Antibody recognition of a heavy-metal-associated domain

The antibody Fv in this study covers two helices and the adjoining loops of a heavy-metal-associated domain-containing protein from Actinomycetes. This surface mixes small residues such as alanine and glycine with charged side chains of both signs. All structures and all effects on binding come from computed models of the complex, and none is measured.

Target: MTEKLVLKVQGMDCAGCEQRLTAAVQRLEGVRSAAADHATGVLEVELASGSDREAVTARVSEAGYTVTDQEARS

Starting Fv: VH: EVQLVESGGGLVQPGGSLRLSCAASGFLFDFMVMNWVRQAPGKGLEWVANINDDGSETYYVDSVRGRFTISRDNAKNSLYLQMNSLRAEDTAVYYCARSRPGSGDESKEPLDYWGQGTLVTVSS VL: DIQMTQSPSTLSASVGDRVTITCRASQSISNYLAWYQQKPRKAPKLLIYKASTLQSGVPSRFSGSGSGTEFTLTISSLQPDDFATYYCQQANSLPYTFGGGTKVEIK

Predicted complex (target, then binder):
């Protein structure tokens, strides 16, 4: 079972930025997949049920980007 | 929270050496380009050097090339500046600053977080 | 090396004034221009990058414009917290270079 988390991210300006952000997020326990689009600023994360959603937000900040909005989708 | 803490500044005679350190926390240090920027007392800002995320590429302003060496230890979340053959004109506050890597090898990213700096004084 | 020429070097203004600072590059830097604020004995703080993108947490009274060789920083209504020295910086190519700074003083 998985949950989908959708974040709006500021500072992601290139395709290399997408790869680095998704790699940083995928290192977190419980992350099944991550996809980022620098044109829209959207990061979509698929989480195992019960995973720490705030850890994803914290990891985005630790990677040097800013979360400006988030939506959870189950 | 992002923290960058410089240390190792002090008074040194011309021709001497110092090693500056910058301890990083609150972010993925091994994902960032790290920079040294200096400011002479009462003067403007001068970029000095940077080093890419894994330490494989370094760049220097011409006035310090051959005398200064930037390095990093990603296991210790630490950035270093070895300064040799110091001159009076190297007297400055030295700031550690980070930037995100950009596309390719060249970063076009701003210096988004800075430490509070460490003073280096080169005087007889 | 790309030279950055910043004007004015010093500016006196009152709270509520509109303040404009200009920065000129010796060659095109596209939009790779950042603005920093520095208060006495403090590190610089990023305000704006890519000429016009406001850094998170920076008040909306700050704005930036320009591309190519000419850039401006505008403070729409100067506040007491805005007394500082402002620097532009090109991030187009190494070595990164800064303008000479603009000190904004209260009148």
């Amino acid at each position: 079972m998985t949950e989908k988390l959708v974040l709006k991210v500021q500072g992601m300006d290139c395709a290399g930025c997408e790869q680095r952000l998704t790699a940083a997020v995928q290192r977190l326990e419980g992350v099944r997949s991550a996809a980022a689009d620098h044109a829209t600023g959207v990061l979509e994360v698929e989480l195992a049920s019960g995973s720490d959603r705030e850890a994803v937000t914290a990891r985005v900040s630790e990677a040097g980007y800013t979360v400006t909005d988030q939506e959870a989708r189950s | 929270e992002v923290q960058l803490v410089e240390s190792g500044g002090g008074l040194v005679q011309p021709g001497g050496s110092l090693r500056l350190s910058c301890a990083a926390s609150g972010f993925l240090f091994d994902f960032m380009v790290m920079n040294w920027v200096r400011q002479a007392p009462g003067k403007g800002l001068e970029w000095v050097a940077n080093i890419n995320d894994d330490g494989s590429e370094t760049y220097y302003v011409d006035s310090v090339r051959g005398r200064f060496t930037i390095s990093r230890d990603n296991a210790k979340n630490s950035l270093y500046l070895q300064m040799n053959s110091l001159r009076a004109e190297d007297t400055a506050v030295y700031y550690c600053a980070r930037s995100r890597p950009g596309s390719g090898d060249e970063s076009k990213e701003p210096l988004d977080y800075w430490g509070q700096g460490t003073l280096v004084t080169v005087s007889s | 090396d790309i030279q950055m020429t910043q004007s004015p070097s010093t500016l006196s203004a009152s709270v509520g004034d509109r303040v404009t600072i200009t920065c000129r590059a010796s060659q095109s830097i596209s939009n790779y221009l950042a603005w920093y604020q520095q208060k006495p004995r403090k590190a610089p703080k990023l305000l704006i990058y890519k000429a016009s993108t406001l850094q998170s947490g920076v008040p909306s009274r700050f704005s930036g414009s320009g591309s190519g060789t000419e850039f401006t920083l505008t403070i729409s209504s100067l506040q007491p917290d805005d007394f500082a020295t402002y620097y532009c910086q090109q991030a187009n190519s190494l070595p990164y270079t800064f303008g000479g700074g603009t000190k904004v003083e209260i009148k």

Numbering runs sequentially along each chain, without an antibody numbering scheme. Each candidate is compared with the parent sequence, the best design up to that point.

1. Heavy-chain F31E is predicted to be neutral, so the parent sequence stays. The phenylalanine in CDR-H1 lies against target R20 and A24, whereas glutamate forms a salt bridge with target R27. The ion pair may roughly repay the lost nonpolar contact.

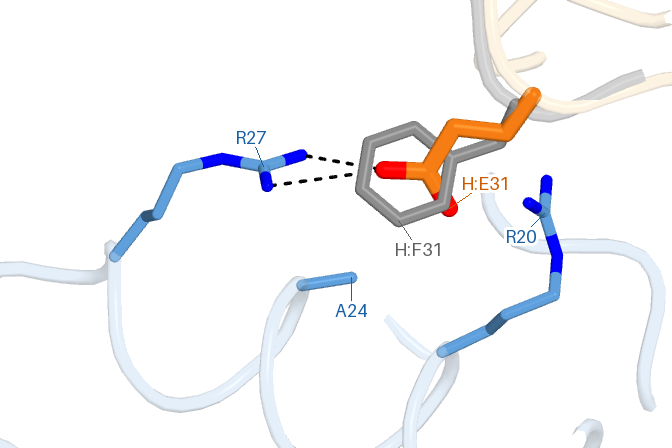
Heavy-chain F31E near target R20, A24 and R27, with the old side chain gray, the new one orange and target residues blue. Throughout, dashed lines are the polar contacts of just the one model drawn; the description keeps to bonds found in a majority of the models.

2. Heavy-chain L28T is predicted to be strongly deleterious. This CDR-H1 leucine rests against target R59, E62 and A63 and shares a backbone hydrogen bond with E62. The candidate cannot be placed reliably, but a shorter, more polar, β-branched side chain probably fits this patch poorly.

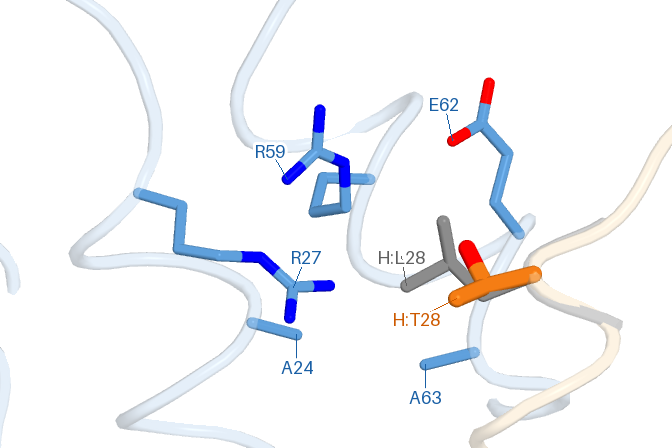
Heavy-chain L28T with target A24, R27, R59, E62 and A63.

3. With heavy-chain D112A and light-chain Y49D, the Fv is predicted to bind more weakly. The CDR-H3 aspartate only grazes target G64, and the framework tyrosine target Q10 and G11. Such marginal contacts do not explain the loss, and the new binding mode is uncertain.

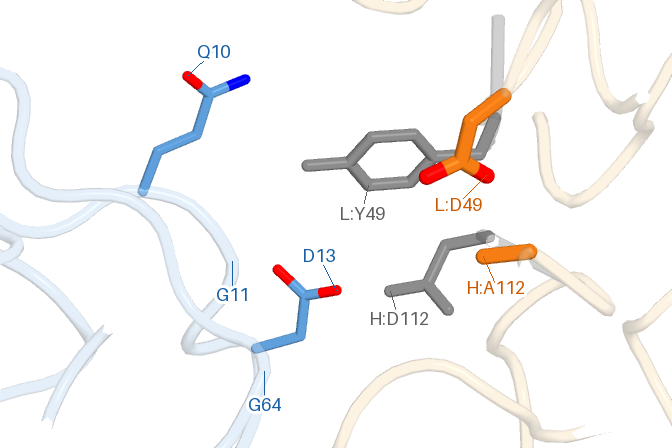
Heavy-chain D112A and light-chain Y49D with target Q10, G11, D13 and G64.

4. The heavy-chain F31S/R100Y candidate is predicted to bind much more weakly. It gives up both the ring that covers target R20 and A24 and a CDR-H3 arginine that contacts target G64 and Y65, hydrogen-bonding to the G64 backbone. No dependable model emerges, and either loss could be responsible.

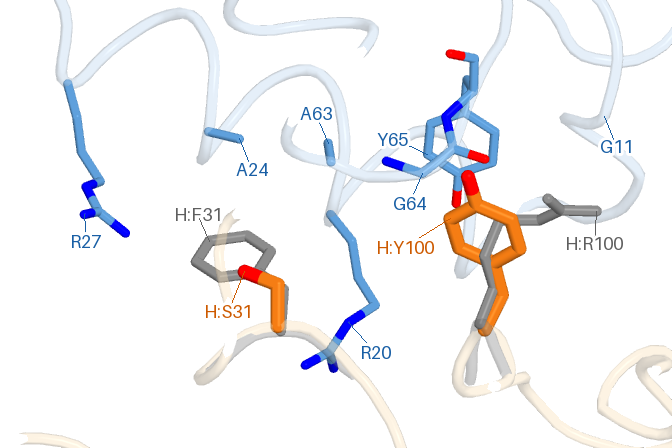
Heavy-chain F31S/R100Y, laid onto the parent's pose, with target R20, A24, G64 and Y65.

5. Heavy-chain L28F/E109S is predicted to be deleterious. Serine removes a CDR-H3 negative charge near target D13, which should in principle ease repulsion, while phenylalanine puts a rigid ring where leucine meets target R59, E62 and A63. The pose is uncertain and the two effects cannot be separated.

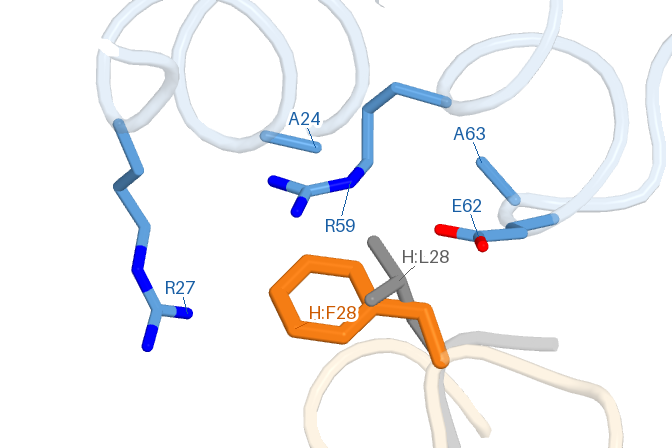
Heavy-chain L28F with target R59, E62 and A63.

6. Heavy-chain G104R with light-chain S56A is predicted to be beneficial, and both mutations enter the parent sequence. Position 104 in CDR-H3 makes no lasting target contact before or after, and the CDR-L2 mutation loses a faint touch with target T66. Elsewhere, heavy-chain F31 gains a backbone hydrogen bond to target R20, and heavy-chain R100 leaves target G64 and Y65, pairing with target D13 in the new parent. The benefit may come indirectly from this rearrangement.

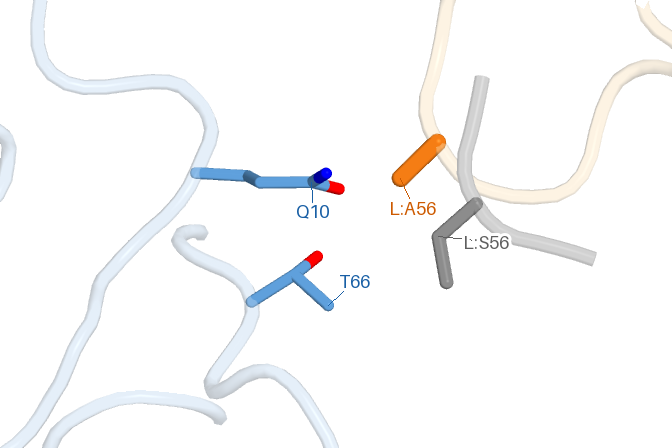
Light-chain S56A with target Q10 and T66.

7. Weaker binding is predicted for heavy-chain M32P with light-chain Y49W. Tryptophan reaches target D13, where the tyrosine now has no steady partner, but proline loses the CDR-H1 methionine's contact with target A63 and merely brushes target R20. That loss, or proline's constraint on the loop, may outweigh the added contact.

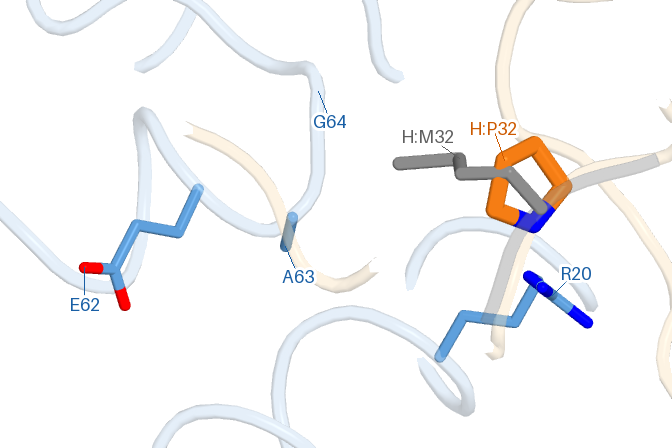
Heavy-chain M32P with target R20, E62, A63 and G64.

8. Heavy-chain R98W with light-chain Y49V is predicted to be deleterious. The tryptophan in CDR-H3 firms up a slight contact with target G64, heavy-chain R100 regains target Y65, and light-chain position 49 stays clear of the target. These added contacts leave the decline unexplained.

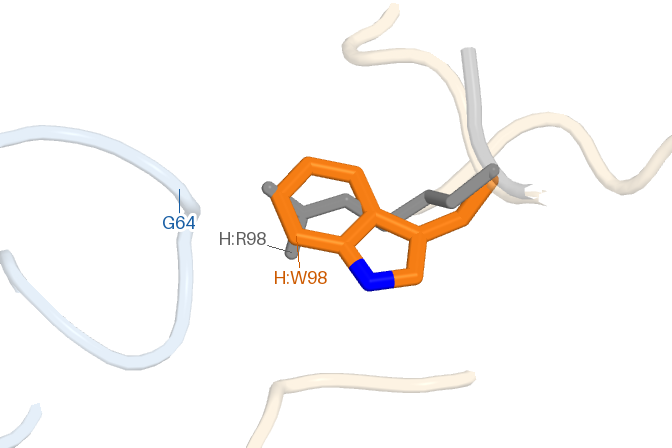
Heavy-chain R98W with target G64.

9. Heavy-chain L28F, now alone, is predicted to weaken binding. The ring keeps target A24, E62 and the backbone hydrogen bond, but trades target R59 and A63 for R27, which heavy-chain F31 no longer contacts. Target R20 gains a salt bridge with heavy-chain D53 but also lies near the like charge of heavy-chain R104. Leucine appears to fit the space between the helices better.

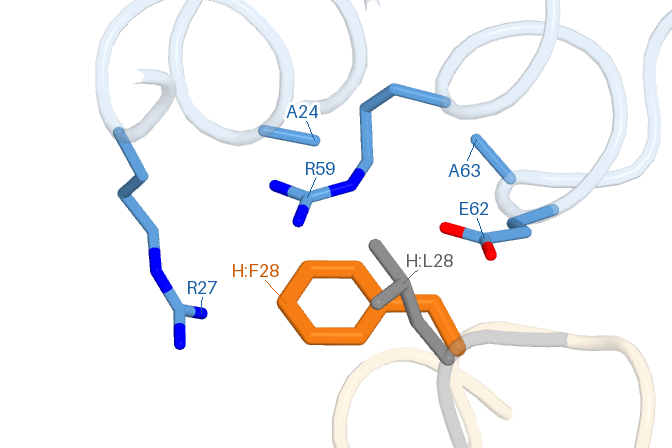
Heavy-chain L28F with target A24, R27, R59, E62 and A63.

10. For heavy-chain M32N/R100W, much weaker binding is predicted. Polar asparagine replaces the methionine against target A63, and tryptophan cannot reproduce the arginine's salt bridge with target D13. Both are plausible costs, though the complex is too uncertain to tell them apart.

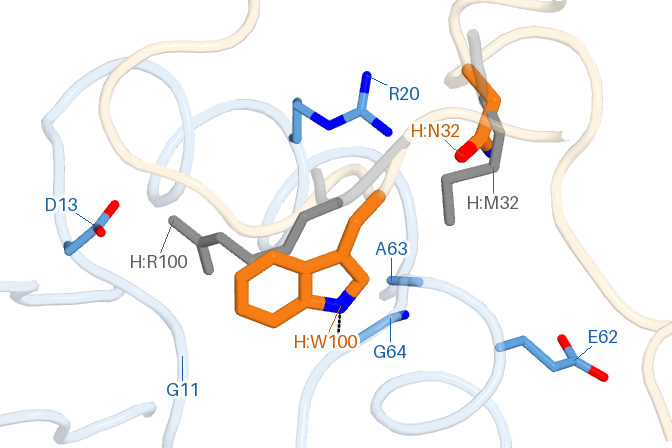
Heavy-chain M32N/R100W with target D13, R20 and A63.

11. Heavy-chain F31E/R100Q is predicted to be strongly deleterious and yields no reliable pose. The ring against target A24 and R27 goes, as does the charge paired with target D13. The neutrality of F31E alone casts suspicion on R100Q, but that result comes from an earlier parent with different contacts.

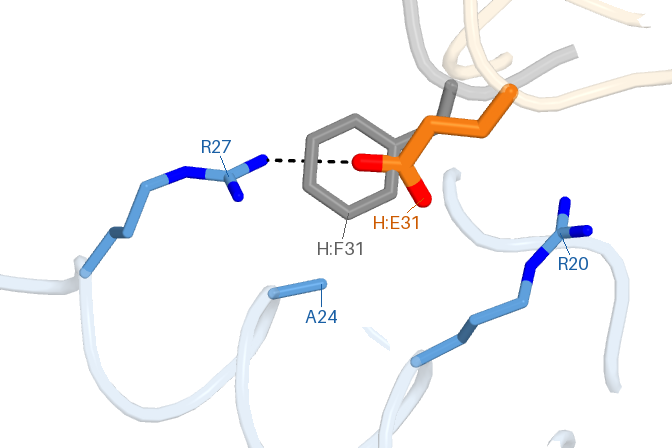
Heavy-chain F31E with target R20, A24 and R27.

12. The heavy-chain L28R/F31E candidate is predicted to bind far more weakly. Two hydrophobic residues that share target A24 become charged, with arginine introduced near target R59. The arrangement is unresolved, but stripping this patch of its nonpolar cover is a likely cost.

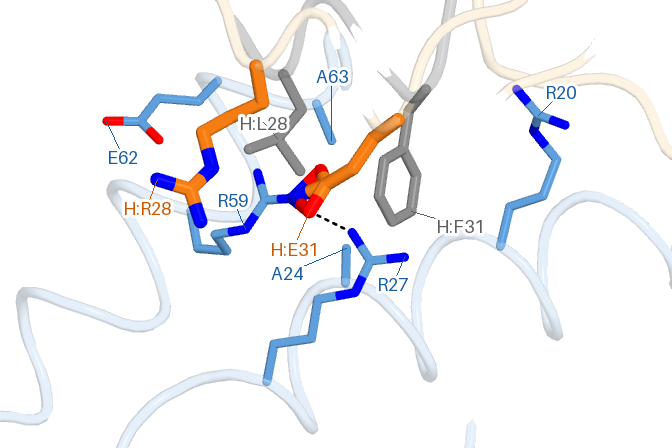
Heavy-chain L28R/F31E with target A24, R27, R59 and E62.

13. Heavy-chain M32F/S103A is predicted to bind more tightly and becomes the parent sequence. Phenylalanine keeps the contact with target A63 and extends to G64, while the CDR-H3 alanine lightly touches target G16 as well as C14. A flat ring may suit the surface left open by alanine and glycine, although neither mutation is tested alone.

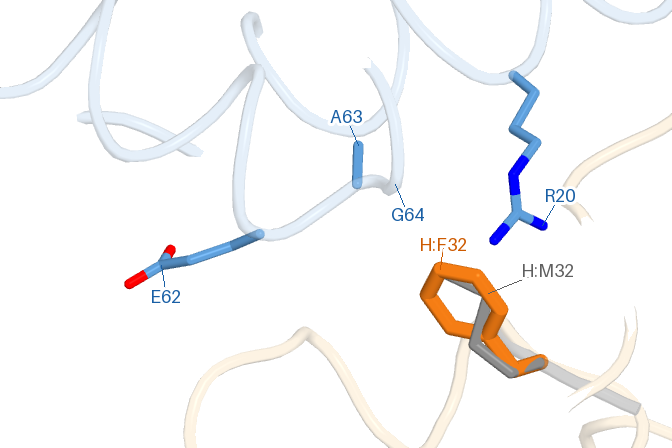
Heavy-chain M32F with target R20, E62, A63 and G64.

14. Heavy-chain G102L is predicted to be deleterious. The CDR-H3 glycine skims target C17 and R20, and leucine retains only the light R20 contact. The loop may need glycine's small size or backbone freedom here.

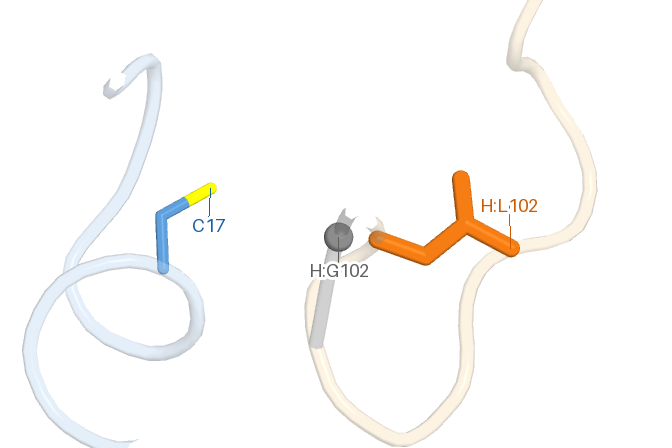
Heavy-chain G102L with target C17.

15. Heavy-chain D30R with light-chain T53S is predicted to bind much more weakly. The CDR-H1 aspartate forms a salt bridge with target R27, and arginine turns that attraction into repulsion. Since the CDR-L2 position has no persistent target contact in either form, charge reversal is the likelier cause.

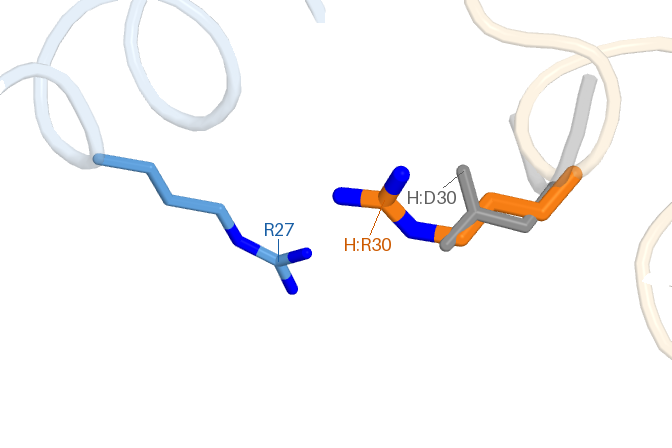
Heavy-chain D30R with target R27.

16. Heavy-chain R98K with light-chain Y49F, a conservative pair, is predicted to be deleterious. Lysine loses the arginine's slight contact with target G64, and phenylalanine loses the tyrosine's with target G11 and D13. These peripheral contacts may matter, or the original residues may support the neighboring loops.

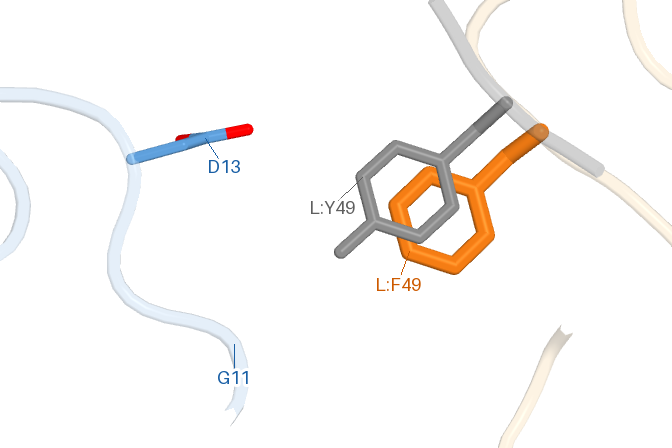
Light-chain Y49F with target G11 and D13.

17. Heavy-chain F31M is predicted to be beneficial and is carried forward. Methionine preserves the backbone hydrogen bond to target R20 and the contacts with R20 and A24, while giving up target A23 and R27. A smaller footprint does not itself explain the gain, but a flexible nonpolar chain may settle more easily against the helix.

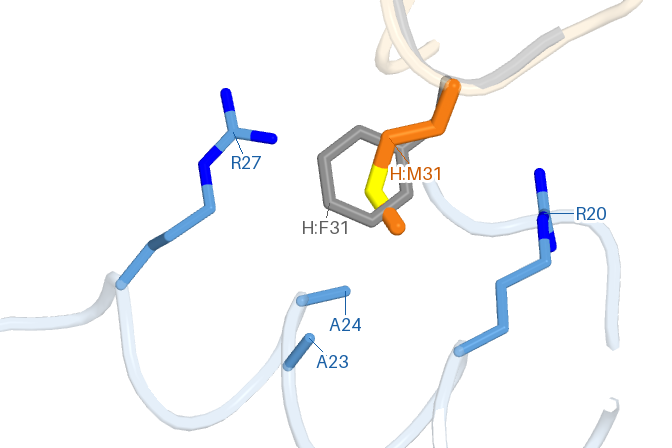
Heavy-chain F31M with target R20, A23, A24 and R27.

18. Heavy-chain L28W/F32Y is predicted to bind much more weakly. Tryptophan adds bulk where leucine meets target A24, R59 and E62, and tyrosine adds a hydroxyl to the ring against target R20, A63 and G64. Crowding is plausible at either site, but no trustworthy pose is available to show it.

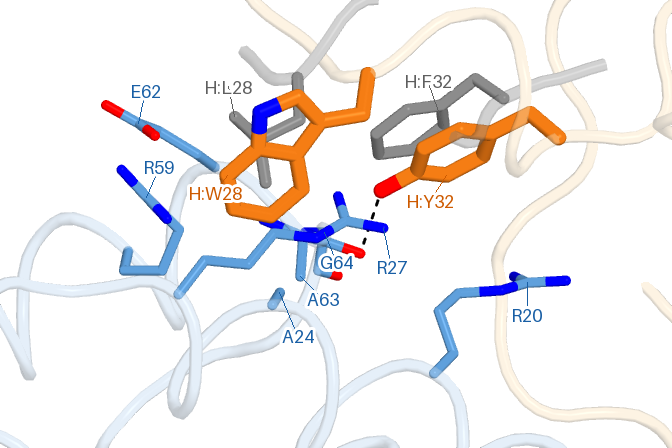
Heavy-chain L28W/F32Y with target R20, A24, R59, E62, A63 and G64.

The best design is candidate 17, which carries heavy-chain F31M/M32F/S103A/G104R and light-chain S56A. It is predicted to bind much more tightly than the starting Fv, and its modelled interface is moderately confident.

Final Fv: VH: EVQLVESGGGLVQPGGSLRLSCAASGFLFDMFVMNWVRQAPGKGLEWVANINDDGSETYYVDSVRGRFTISRDNAKNSLYLQMNSLRAEDTAVYYCARSRPGARDESKEPLDYWGQGTLVTVSS VL: DIQMTQSPSTLSASVGDRVTITCRASQSISNYLAWYQQKPRKAPKLLIYKASTLQAGVPSRFSGSGSGTEFTLTISSLQPDDFATYYCQQANSLPYTFGGGTKVEIK

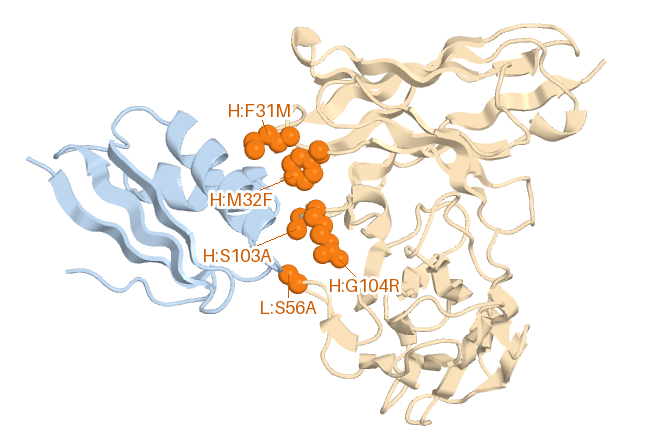
The final complex, with the target pale blue, the Fv pale orange and side chains that differ from the start as orange spheres.

The predictions favor a well-fitted nonpolar CDR-H1 over the target's helices. Heavy-chain F27 and L28 meet target E62, and leucine, which also reaches target A24 and R59, is preferred to both threonine and phenylalanine. Heavy-chain position 31 does best with methionine against target R20 and A24. Phenylalanine at heavy-chain position 32, introduced together with A103, covers target A63 and G64. In CDR-H3, P101 lies against target R20, G64 and Y65, and small residues at 102 and 103 appear to suit the region around target C14 and C17.

Around this core, the models favor complementary charges: heavy-chain D30 opposite target R27, and heavy-chain R100 and light-chain K50 opposite target D13. They argue against a positive charge at heavy-chain position 30, aromatic bulk at 28 and leucine at 102. Replacing heavy-chain R98, heavy-chain R100 or light-chain Y49 also accompanies weaker predicted binding every time, though always alongside another mutation.